Mutations in a minibinder designed against an archaeal methylated-DNA--[protein]-cysteine S-methyltransferase

The target is a methylated-DNA--[protein]-cysteine S-methyltransferase from a Thermoplasmata archaeon, or possibly one domain of it. Enzymes of this family repair DNA by transferring an alkyl group from guanine to one of their own cysteines.

Target sequence: MADKYKYRVTIGSTMGPFSFWGDDEAVTGAGFTDTIEADSEDLPQHMIECRRQCVEYFDGRRTAFDIPMRAEGTEFQREVWAEMCRIPHGETRSYGQVAKAIDRPGGARAVGQACASNPIGLIQPCHRVIGSDGNLTGFGHQTKDLSLKRALIDHEAAAHVRPIEGFEG

The starting binder has 71 residues: SLSKKEKKKYFKIFLKYLKTILKNFKKYKDNPEFREQQRNLAIIQLKGLRQVSDDKKEYKKIAKFFLKEMQ

Predicted complex (target, then binder):
Amino acid sequence: MADKYKYRVTIGSTMGPFSFWGDDEAVTGAGFTDTIEADSEDLPQHMIECRRQCVEYFDGRRTAFDIPMRAEGTEFQREVWAEMCRIPHGETRSYGQVAKAIDRPGGARAVGQACASNPIGLIQPCHRVIGSDGNLTGFGHQTKDLSLKRALIDHEAAAHVRPIEGFEG
Amino acid sequence: SLSKKEKKKYFKIFLKYLKTILKNFKKYKDNPEFREQQRNLAIIQLKGLRQVSDDKKEYKKIAKFFLKEMQ
């Protein structure tokens, strides 16, 4: 209980090292990292499975995650994160559209703040929520983070171009 | 089927990813597992690049470069 980041895994991605964390019950954090540390030993099954699903996502073979997650937050934050998880792979929604979907019309700014506080990046797909004019602001991070958001959006859009099975080189 | 404009768009995207992958492949040279993962990802981007390349000679030159750099 005291260590919600008891286990750590890092994989290679098209955008550099990607890491996720969890405890004995669930994945609790995820994001791109600047360093690679050895994976935790004795990984529980959900961490092993999350590794497989993340590899499949970056390979372009997976469009949805099916792993136990626990993201701590306010009720409003959890409503936003649940709604973002309903956005299909390869699609985006505006902050206002998410606000409307959770019965909070006019709440676009608060939705943006909740998206920025997402502890489980990628797997809870905050990159799929953008400004109504297509801008990526409201991610709450440095320019590097906005570049990663664009890269993830482009990765999902390009999945329809990359055949995975039966490809001849 | 992809339009000429869409092919140009995706060509730039796949090439950008290849450049990023190579940069990280060189940056993390003391991690063989990570480097193998980057090599596998590069192959995937090259497959995408081929789908949107109208010039087979250009594609083959690009592919040869990245595969050699990541040996």
């Amino acid at each position: 209980m005291a260590d919600k980041y008891k286990y750590r895994v890092t994989i290679g991605s098209t955008m550099g090292p990607f890491s996720f964390w969890g405890d004995d019950e669930a994945v609790t954090g995820a994001g791109f990292t600047d360093t690679i540390e050895a994976d935790s030993e004795d990984l529980p099954q959900h961490m092993i499975e999350c590794r497989r699903q993340c590899v499949e996502y970056f390979d372009g073979r997976r469009t949805a995650f099916d792993i136990p997650m626990r993201a701590e937050g306010t009720e409003f934050q959890r409503e936003v994160w649940a709604e973002m998880c309903r956005i299909p792979h390869g699609e985006t929604r505006s902050y206002g559209q998410v606000a409307k979907a959770i019965d909070r019309p006019g709440g676009a700014r608060a939705v943006g703040q909740a998206c920025a506080s997402n502890p489980i990046g990628l797997i809870q797909p905050c990159h799929r929520v953008i400004g109504s004019d297509g801008n990526l602001t409201g991610f709450g991070h440095q320019t590097k983070d906005l570049s990663l958001k664009r890269a993830l959006i482009d990765h999902e859009a390009a999945a329809h171009v990359r055949p995975i099975e039966g490809f001849e080189g | 089927s992809l339009s000429k404009k869409e092919k140009k768009k995706y060509f730039k995207i796949f090439l950008k990813y290849l450049k990023t992958i190579l940069k990280n492949f060189k940056k993390y040279k003391d991690n063989p597992e990570f480097r193998e993962q980057q090599r596998n990802l590069a192959i995937i981007q090259l497959k995408g690049l081929r789908q949107v390349s109208d010039d087979k000679k250009e594609y083959k030159k690009i592919a040869k470069f990245f595969l050699k750099e990541m040996q």

The site on the target includes the strand and loop residues I11 to P17, the neighbouring D34 to I36 loop, and the helical residues F58 and D59. It continues along a helical surface formed by A151, D154, H155, A157, A158, V161 and R162. Every structure and binding outcome described here is computed, and none comes from an experiment.

The first helix of the starting binder lays Y10, I13, F14 and Y17 against that helical surface. Binder Y28, in the following loop, and F34, in the second helix, cover target P17 and I36, while binder L41 and I44 reach target F58 and D59. Each mutant is made from and compared with the working design, the best sequence up to that point.

The first mutant combines F14I and Q37K. Binder F14 rests against target A158, V161 and R162, and Q37, in the second helix, hydrogen bonds to the backbone of target G12. Predicted affinity falls. The mutant cannot be placed reliably on the target, so its contacts are unknown. Losing either the aromatic surface or the amide that bonds to the backbone could be responsible.

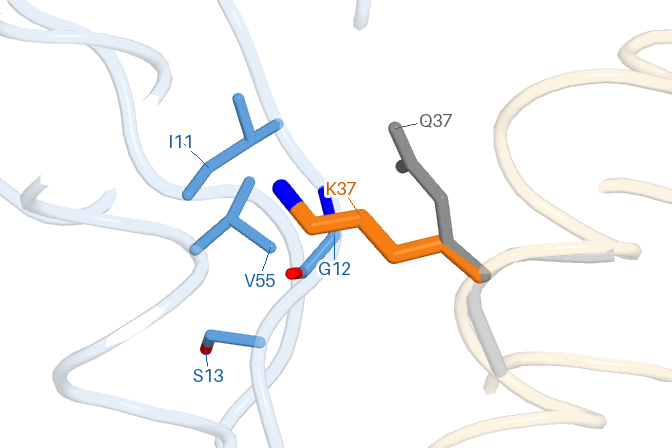
Q37K is shown near target I11, G12, S13 and V55, with the mutant laid onto the earlier pose, the old side chain gray, the new one orange and target residues blue. These views use one predicted model apiece and draw its polar contacts as dashes; the discussion ignores those that don't recur across predictions.

K47R changes a lysine of the binder's second helix that lies against target F167. This mutation lowers predicted affinity and leaves the binding pose uncertain. Arginine keeps the positive charge, so its broader, flatter end may be the difficulty, although no contacts are available to confirm this.

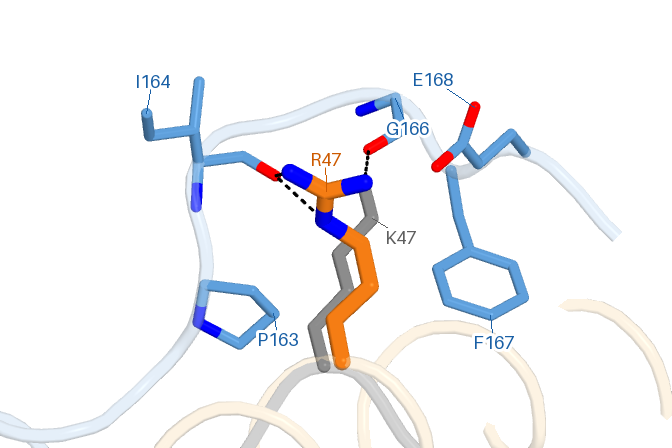
K47R is shown with target P163, I164, G166, F167 and E168.

F34Y and R50S alter opposite ends of the second helix. Binder F34 covers target G12, G16, P17 and I36, and R50 leans on target F167. Predicted affinity falls for the pair, and no dependable complex emerges. A hydroxyl may be hard to accommodate in the largely nonpolar patch around the ring, but shortening R50 could equally account for the loss.

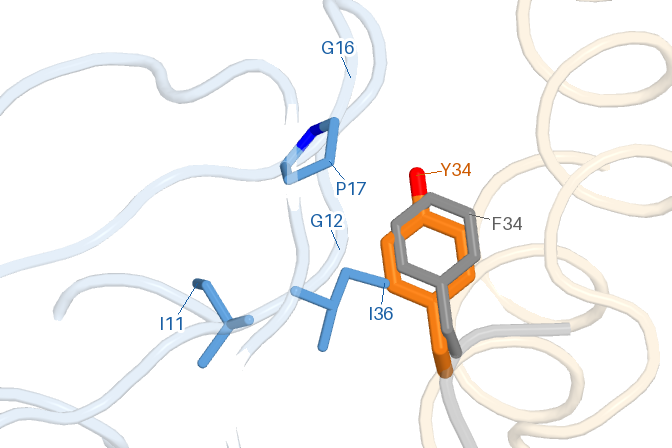
F34Y is shown among target I11, G12, G16, P17 and I36.

The next mutant carries I21Q and I44L. Binder I21, in the first helix, touches target T14, and I44, in the second, touches target D59. The result is a fall in predicted affinity, with no well-defined pose. Glutamine makes a hydrophobic contact residue polar and leucine shifts a side-chain branch, so either might disturb the fit.

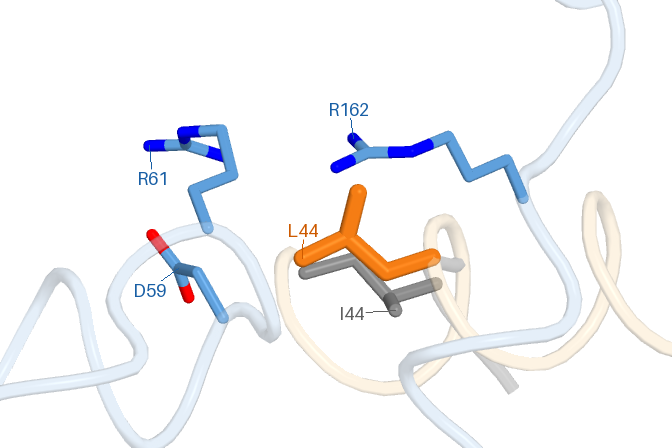
I44L is shown beside target D59, R61 and R162.

N24H and Q51H replace two amides at the margins of the interface. Binder N24, in the first helix, only grazes target M15 and G16, and Q51, in the second, is similarly loose against target V161 and P163. Predicted affinity rises sharply, and this mutant becomes the working design. H24 now sits against target G16, and H51 against V161 and P163. Flat, rigid imidazole rings plausibly cover these small or nonpolar residues better than amides do, though the share of each mutation is unknown.

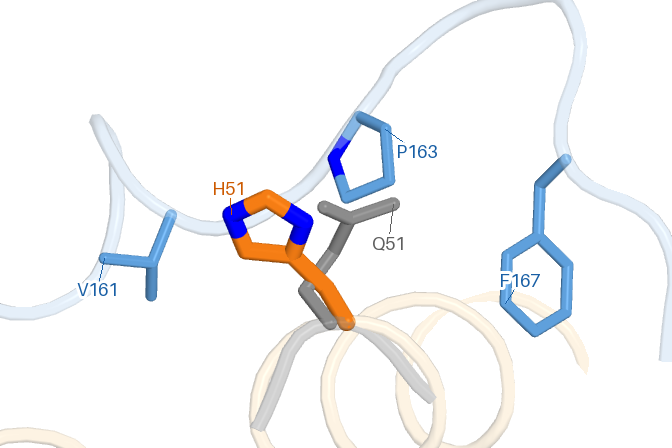
Q51H is shown with target V161, P163 and F167.

With both histidines in place, F14Y is paired with Q38E. Binder F14 here contacts target A158 and R162, while Q38, in the second helix, lightly brushes target G12 and S13. Predicted affinity falls steeply, and the binder has no reliable placement. Possible causes are a hydroxyl that must shed water to enter the interface and a negative charge brought near the target's backbone carbonyls.

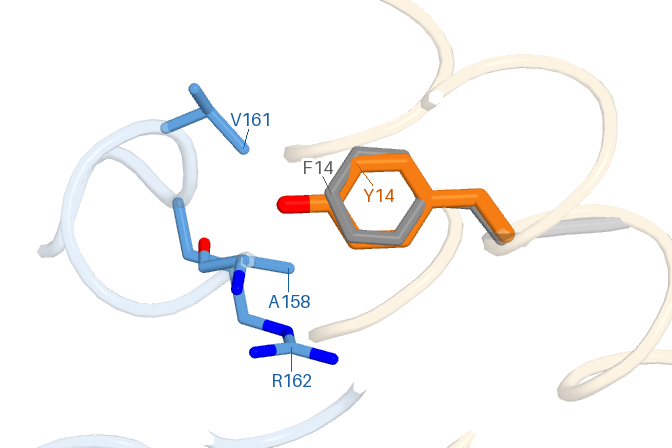
F14Y is shown near target A158, V161 and R162, with the mutant laid onto the earlier pose.

F34L and K47S change the binder ring that covers target G12, G16, P17 and I36, and a lysine that now only skims target P163. Together they lower predicted affinity. L34 reaches target I11 and I36 but not the glycines or the proline, and S47 remains marginal. Elsewhere, binder T20 gains a contact with target M15, but Y28 loses its hydrogen bond to the backbone of target D34, and Q37 no longer presses against G12. These shifts suggest that the phenyl ring helps seat its neighbours, although K47S may contribute.

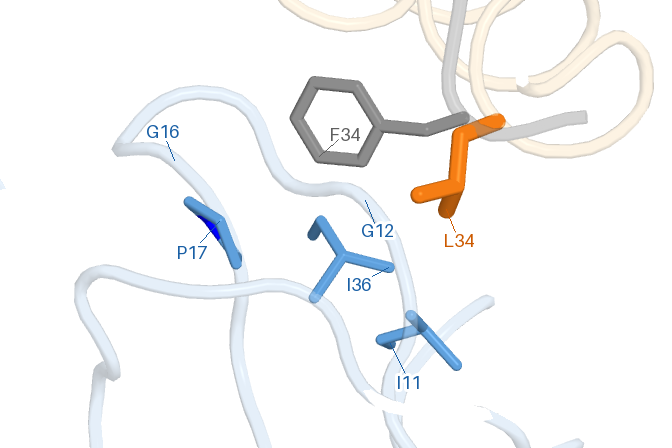
F34L is shown among target I11, G12, G16, P17 and I36.

F14L and K27R both lie in the binder's first helix, where F14 meets target A158 and R162 and K27 makes glancing contact with target D34. Predicted affinity falls. L14 keeps R162 but loses A158, and R27 has no persistent partner. Leucine may be too small to span the surface that the ring covers, but the effect of K27R cannot be separated out.

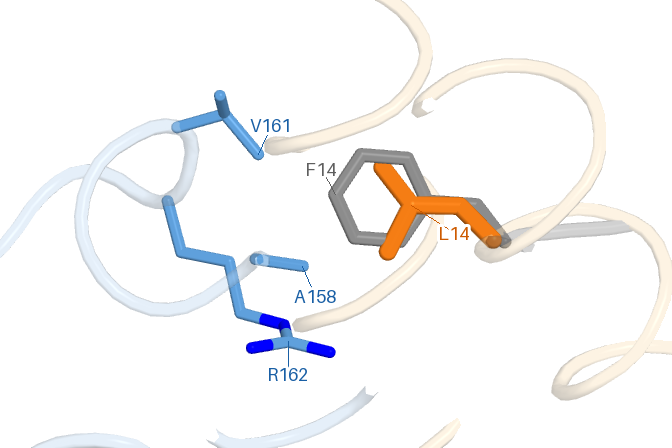
F14L is shown against target A158, V161 and R162.

Q45N shortens a side chain of the binder's second helix by one methylene. In the working design, Q45 is only in slight contact with target T14 and R162. A large fall in predicted affinity follows. N45 forms a hydrogen bond to target R162, so the contacts do not explain the loss, and a modelled hydrogen bond is evidently no guarantee of improvement.

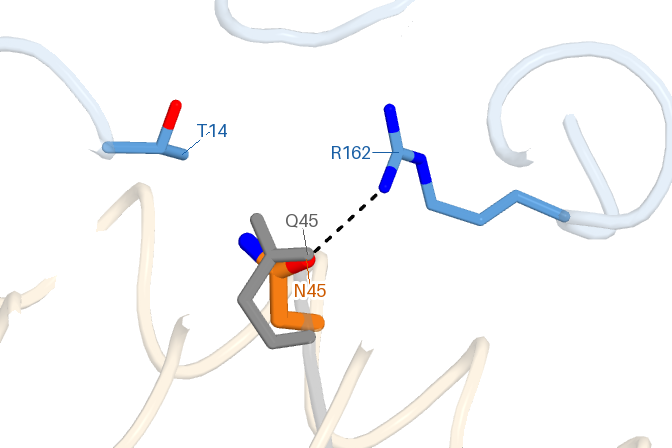
Q45N is shown with target T14 and R162.

Y10F is combined with E33L. Binder Y10 lies across target A157, A158 and V161, and E33, in the second helix, forms a salt bridge with target R51. Predicted affinity is essentially unchanged, and neither mutation is kept. F10 touches the same residues as the tyrosine, while L33 makes no lasting contact. Unless the two effects cancel, both the hydroxyl and the salt bridge appear dispensable.

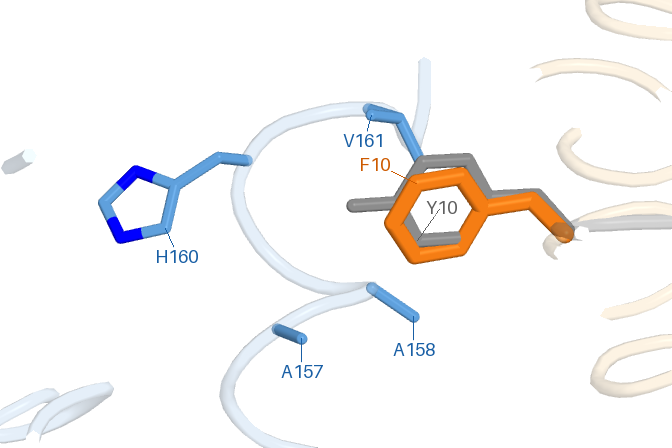
Y10F is shown beside target A157, A158, H160 and V161.

L46W and K47W place adjacent tryptophans in the second helix. Binder L46 has no regular contact with the target, and K47 just reaches target P163. Predicted affinity drops. W46 finds no partner, and W47 engages P163 no more than the lysine does. The added bulk thus creates no new interface, though the contacts do not reveal why it is harmful.

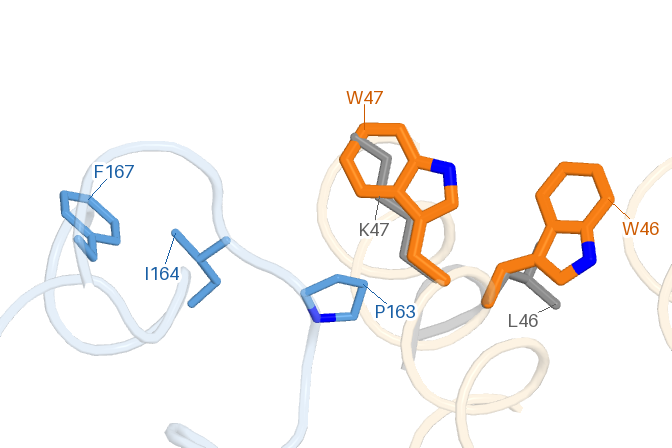
K47W and L46W are shown with target P163, I164 and F167.

F34L is next paired with L41R. Binder F34 occupies the patch around target P17 and I36, and L41 nestles against target S13 and F58. Predicted affinity falls by a wide margin, and no trustworthy pose is obtained. The loss exceeds that of F34L with K47S, which points toward L41R as an added cost. A long, charged side chain is probably ill suited to the position beside the target's phenyl ring.

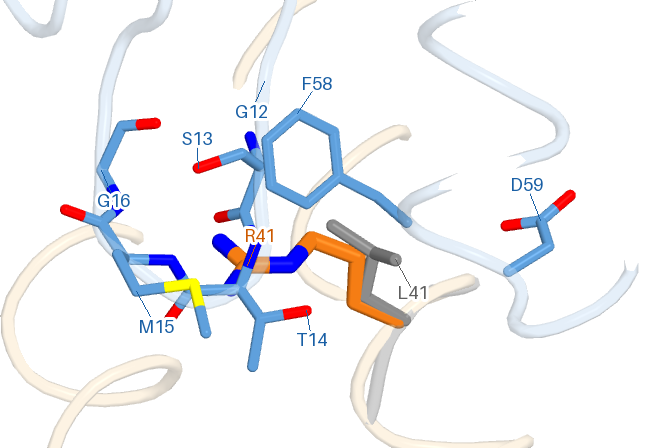
L41R is shown near target G12 to G16, F58 and D59, with the mutant laid onto the earlier pose.

Y10W enlarges the binder ring that rests on target A157, A158 and V161. Predicted affinity rises, and W10 joins the two histidines in the working design. The indole retains those contacts and extends to target D154, while binder F34 gains a contact with target I11. Since the mutant containing Y10F is neutral, the benefit probably comes from a larger ring covering more of this alanine-rich helix face, rather than from removal of the hydroxyl.

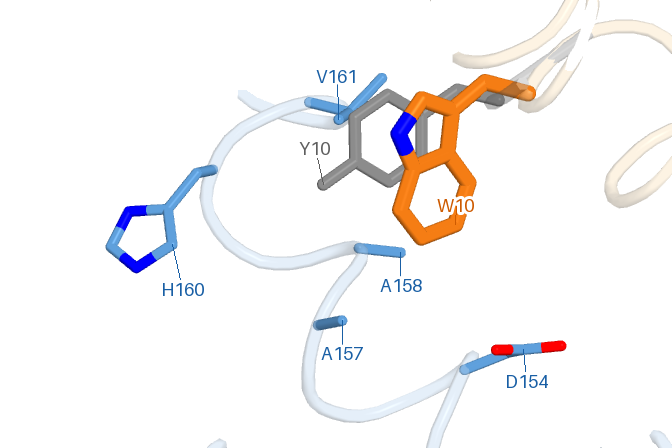
Y10W is shown beside target D154, A157, A158, H160 and V161.

Y28L changes the loop between the binder's first two helices. Y28 lies against target P17 and I36 and hydrogen bonds to the backbone of target D34. With leucine, predicted affinity falls. The binder adopts a different pose, in which L28 merely grazes target E165. The tyrosine seems to anchor this end of the interface, but this mutant does not distinguish the role of its ring from that of its hydrogen bond.

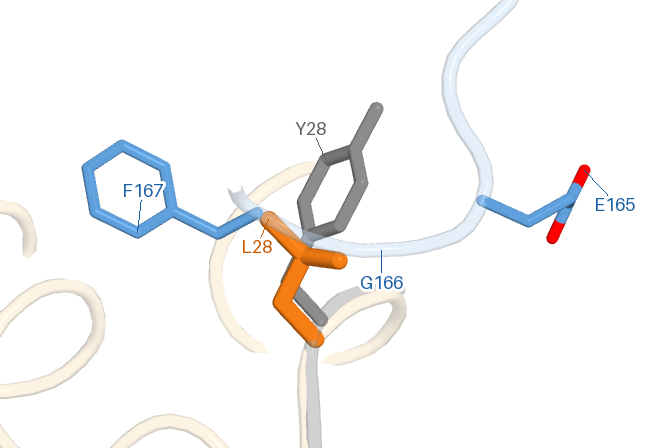
Y28L is shown near target E165, G166 and F167, with the old binder laid onto the new pose.

Y17F removes a hydroxyl from the first helix. Binder Y17 sits among target T14, M15, A151 and H155 and hydrogen bonds to the backbone of the last two. Predicted affinity holds about level, and the working design keeps its tyrosine. F17 contacts target T14, A151, D154 and H155, while binder F34 loses touch with target I11. The ring likely does most of the work, as hydrogen bonds at an interface often do little more than replace those made with water.

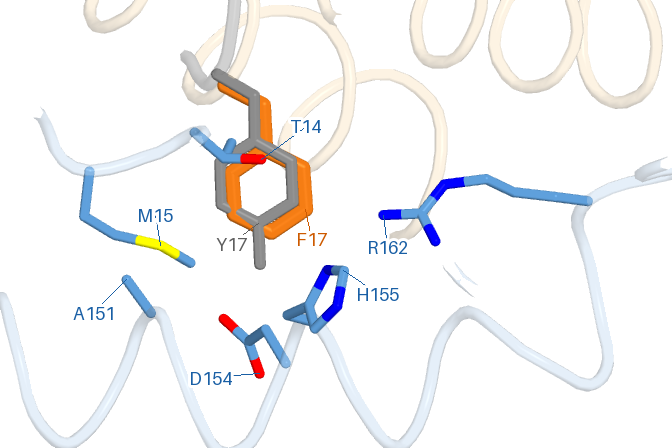
Y17F is shown among target T14, M15, A151, D154, H155 and R162.

F34I is made together with K56L. Binder F34 now contacts target I11, G12, P17 and I36, whereas K56, in the third helix, has no stable contact. Predicted affinity falls. The pose changes, and neither new residue holds a contact with the target. The loss more plausibly stems from position 34, where a β-branched side chain cannot reproduce a flat ring, although the mutations are not tested separately.

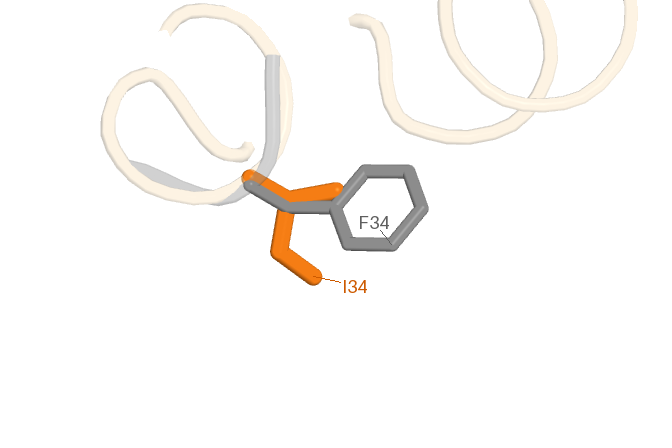
F34I is shown with the old binder laid onto the new pose and no target residue close enough to be drawn.

Y28F and K56I change the binder tyrosine that meets target P17, I36 and the D34 backbone, and the same noncontacting lysine. There is little change in predicted affinity, and the mutations are not carried forward. F28 lacks the hydrogen bond but lies against target P17, T35 and I36, and I56 stays out of the interface. Set beside Y28L, this suggests that the aromatic ring is what matters at position 28.

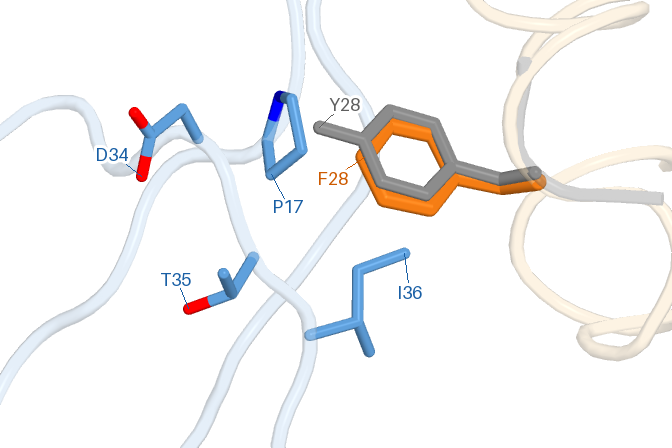
Y28F is shown with target P17, D34, T35 and I36.

The best design overall carries Y10W, N24H and Q51H. Its predicted affinity is far above that of the starting binder, and its interface is modelled with confidence.

Final sequence: SLSKKEKKKWFKIFLKYLKTILKHFKKYKDNPEFREQQRNLAIIQLKGLRHVSDDKKEYKKIAKFFLKEMQ

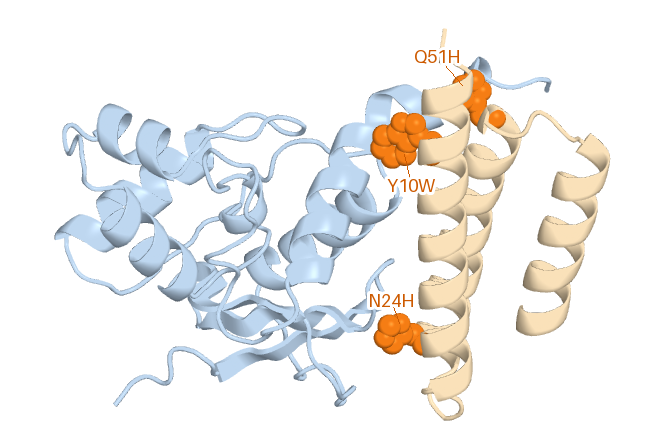
The whole final complex is shown with the target pale blue, the binder pale orange and the side chains changed by Y10W, N24H and Q51H as orange spheres.

The predictions favor a binder that lays flat rings over the target's small and nonpolar residues. Along the target helix from A151 to R162, this means tryptophan at binder position 10, phenylalanine at 14, and tyrosine or phenylalanine at 17. Over target P17 and I36, it means phenylalanine at binder position 34 and either tyrosine or phenylalanine at 28. The hydroxyls at 17 and 28 appear optional. Histidines at binder positions 24 and 51, facing target G16 and V161, are favored as a pair. Between these regions, the predictions support keeping binder L41 against target F58 and Q45 near target R162 and, less certainly, binder I21, Q37, Q38 and I44.

The predictions disfavor leucine at binder position 28, asparagine at 45 and arginine at 47, each tested alone. On the evidence of paired mutations, they also argue against aliphatic residues or tyrosine at 14 and 34, charged residues at 37, 38 and 41, and tryptophans at 46 and 47, where the added rings find little target surface to cover.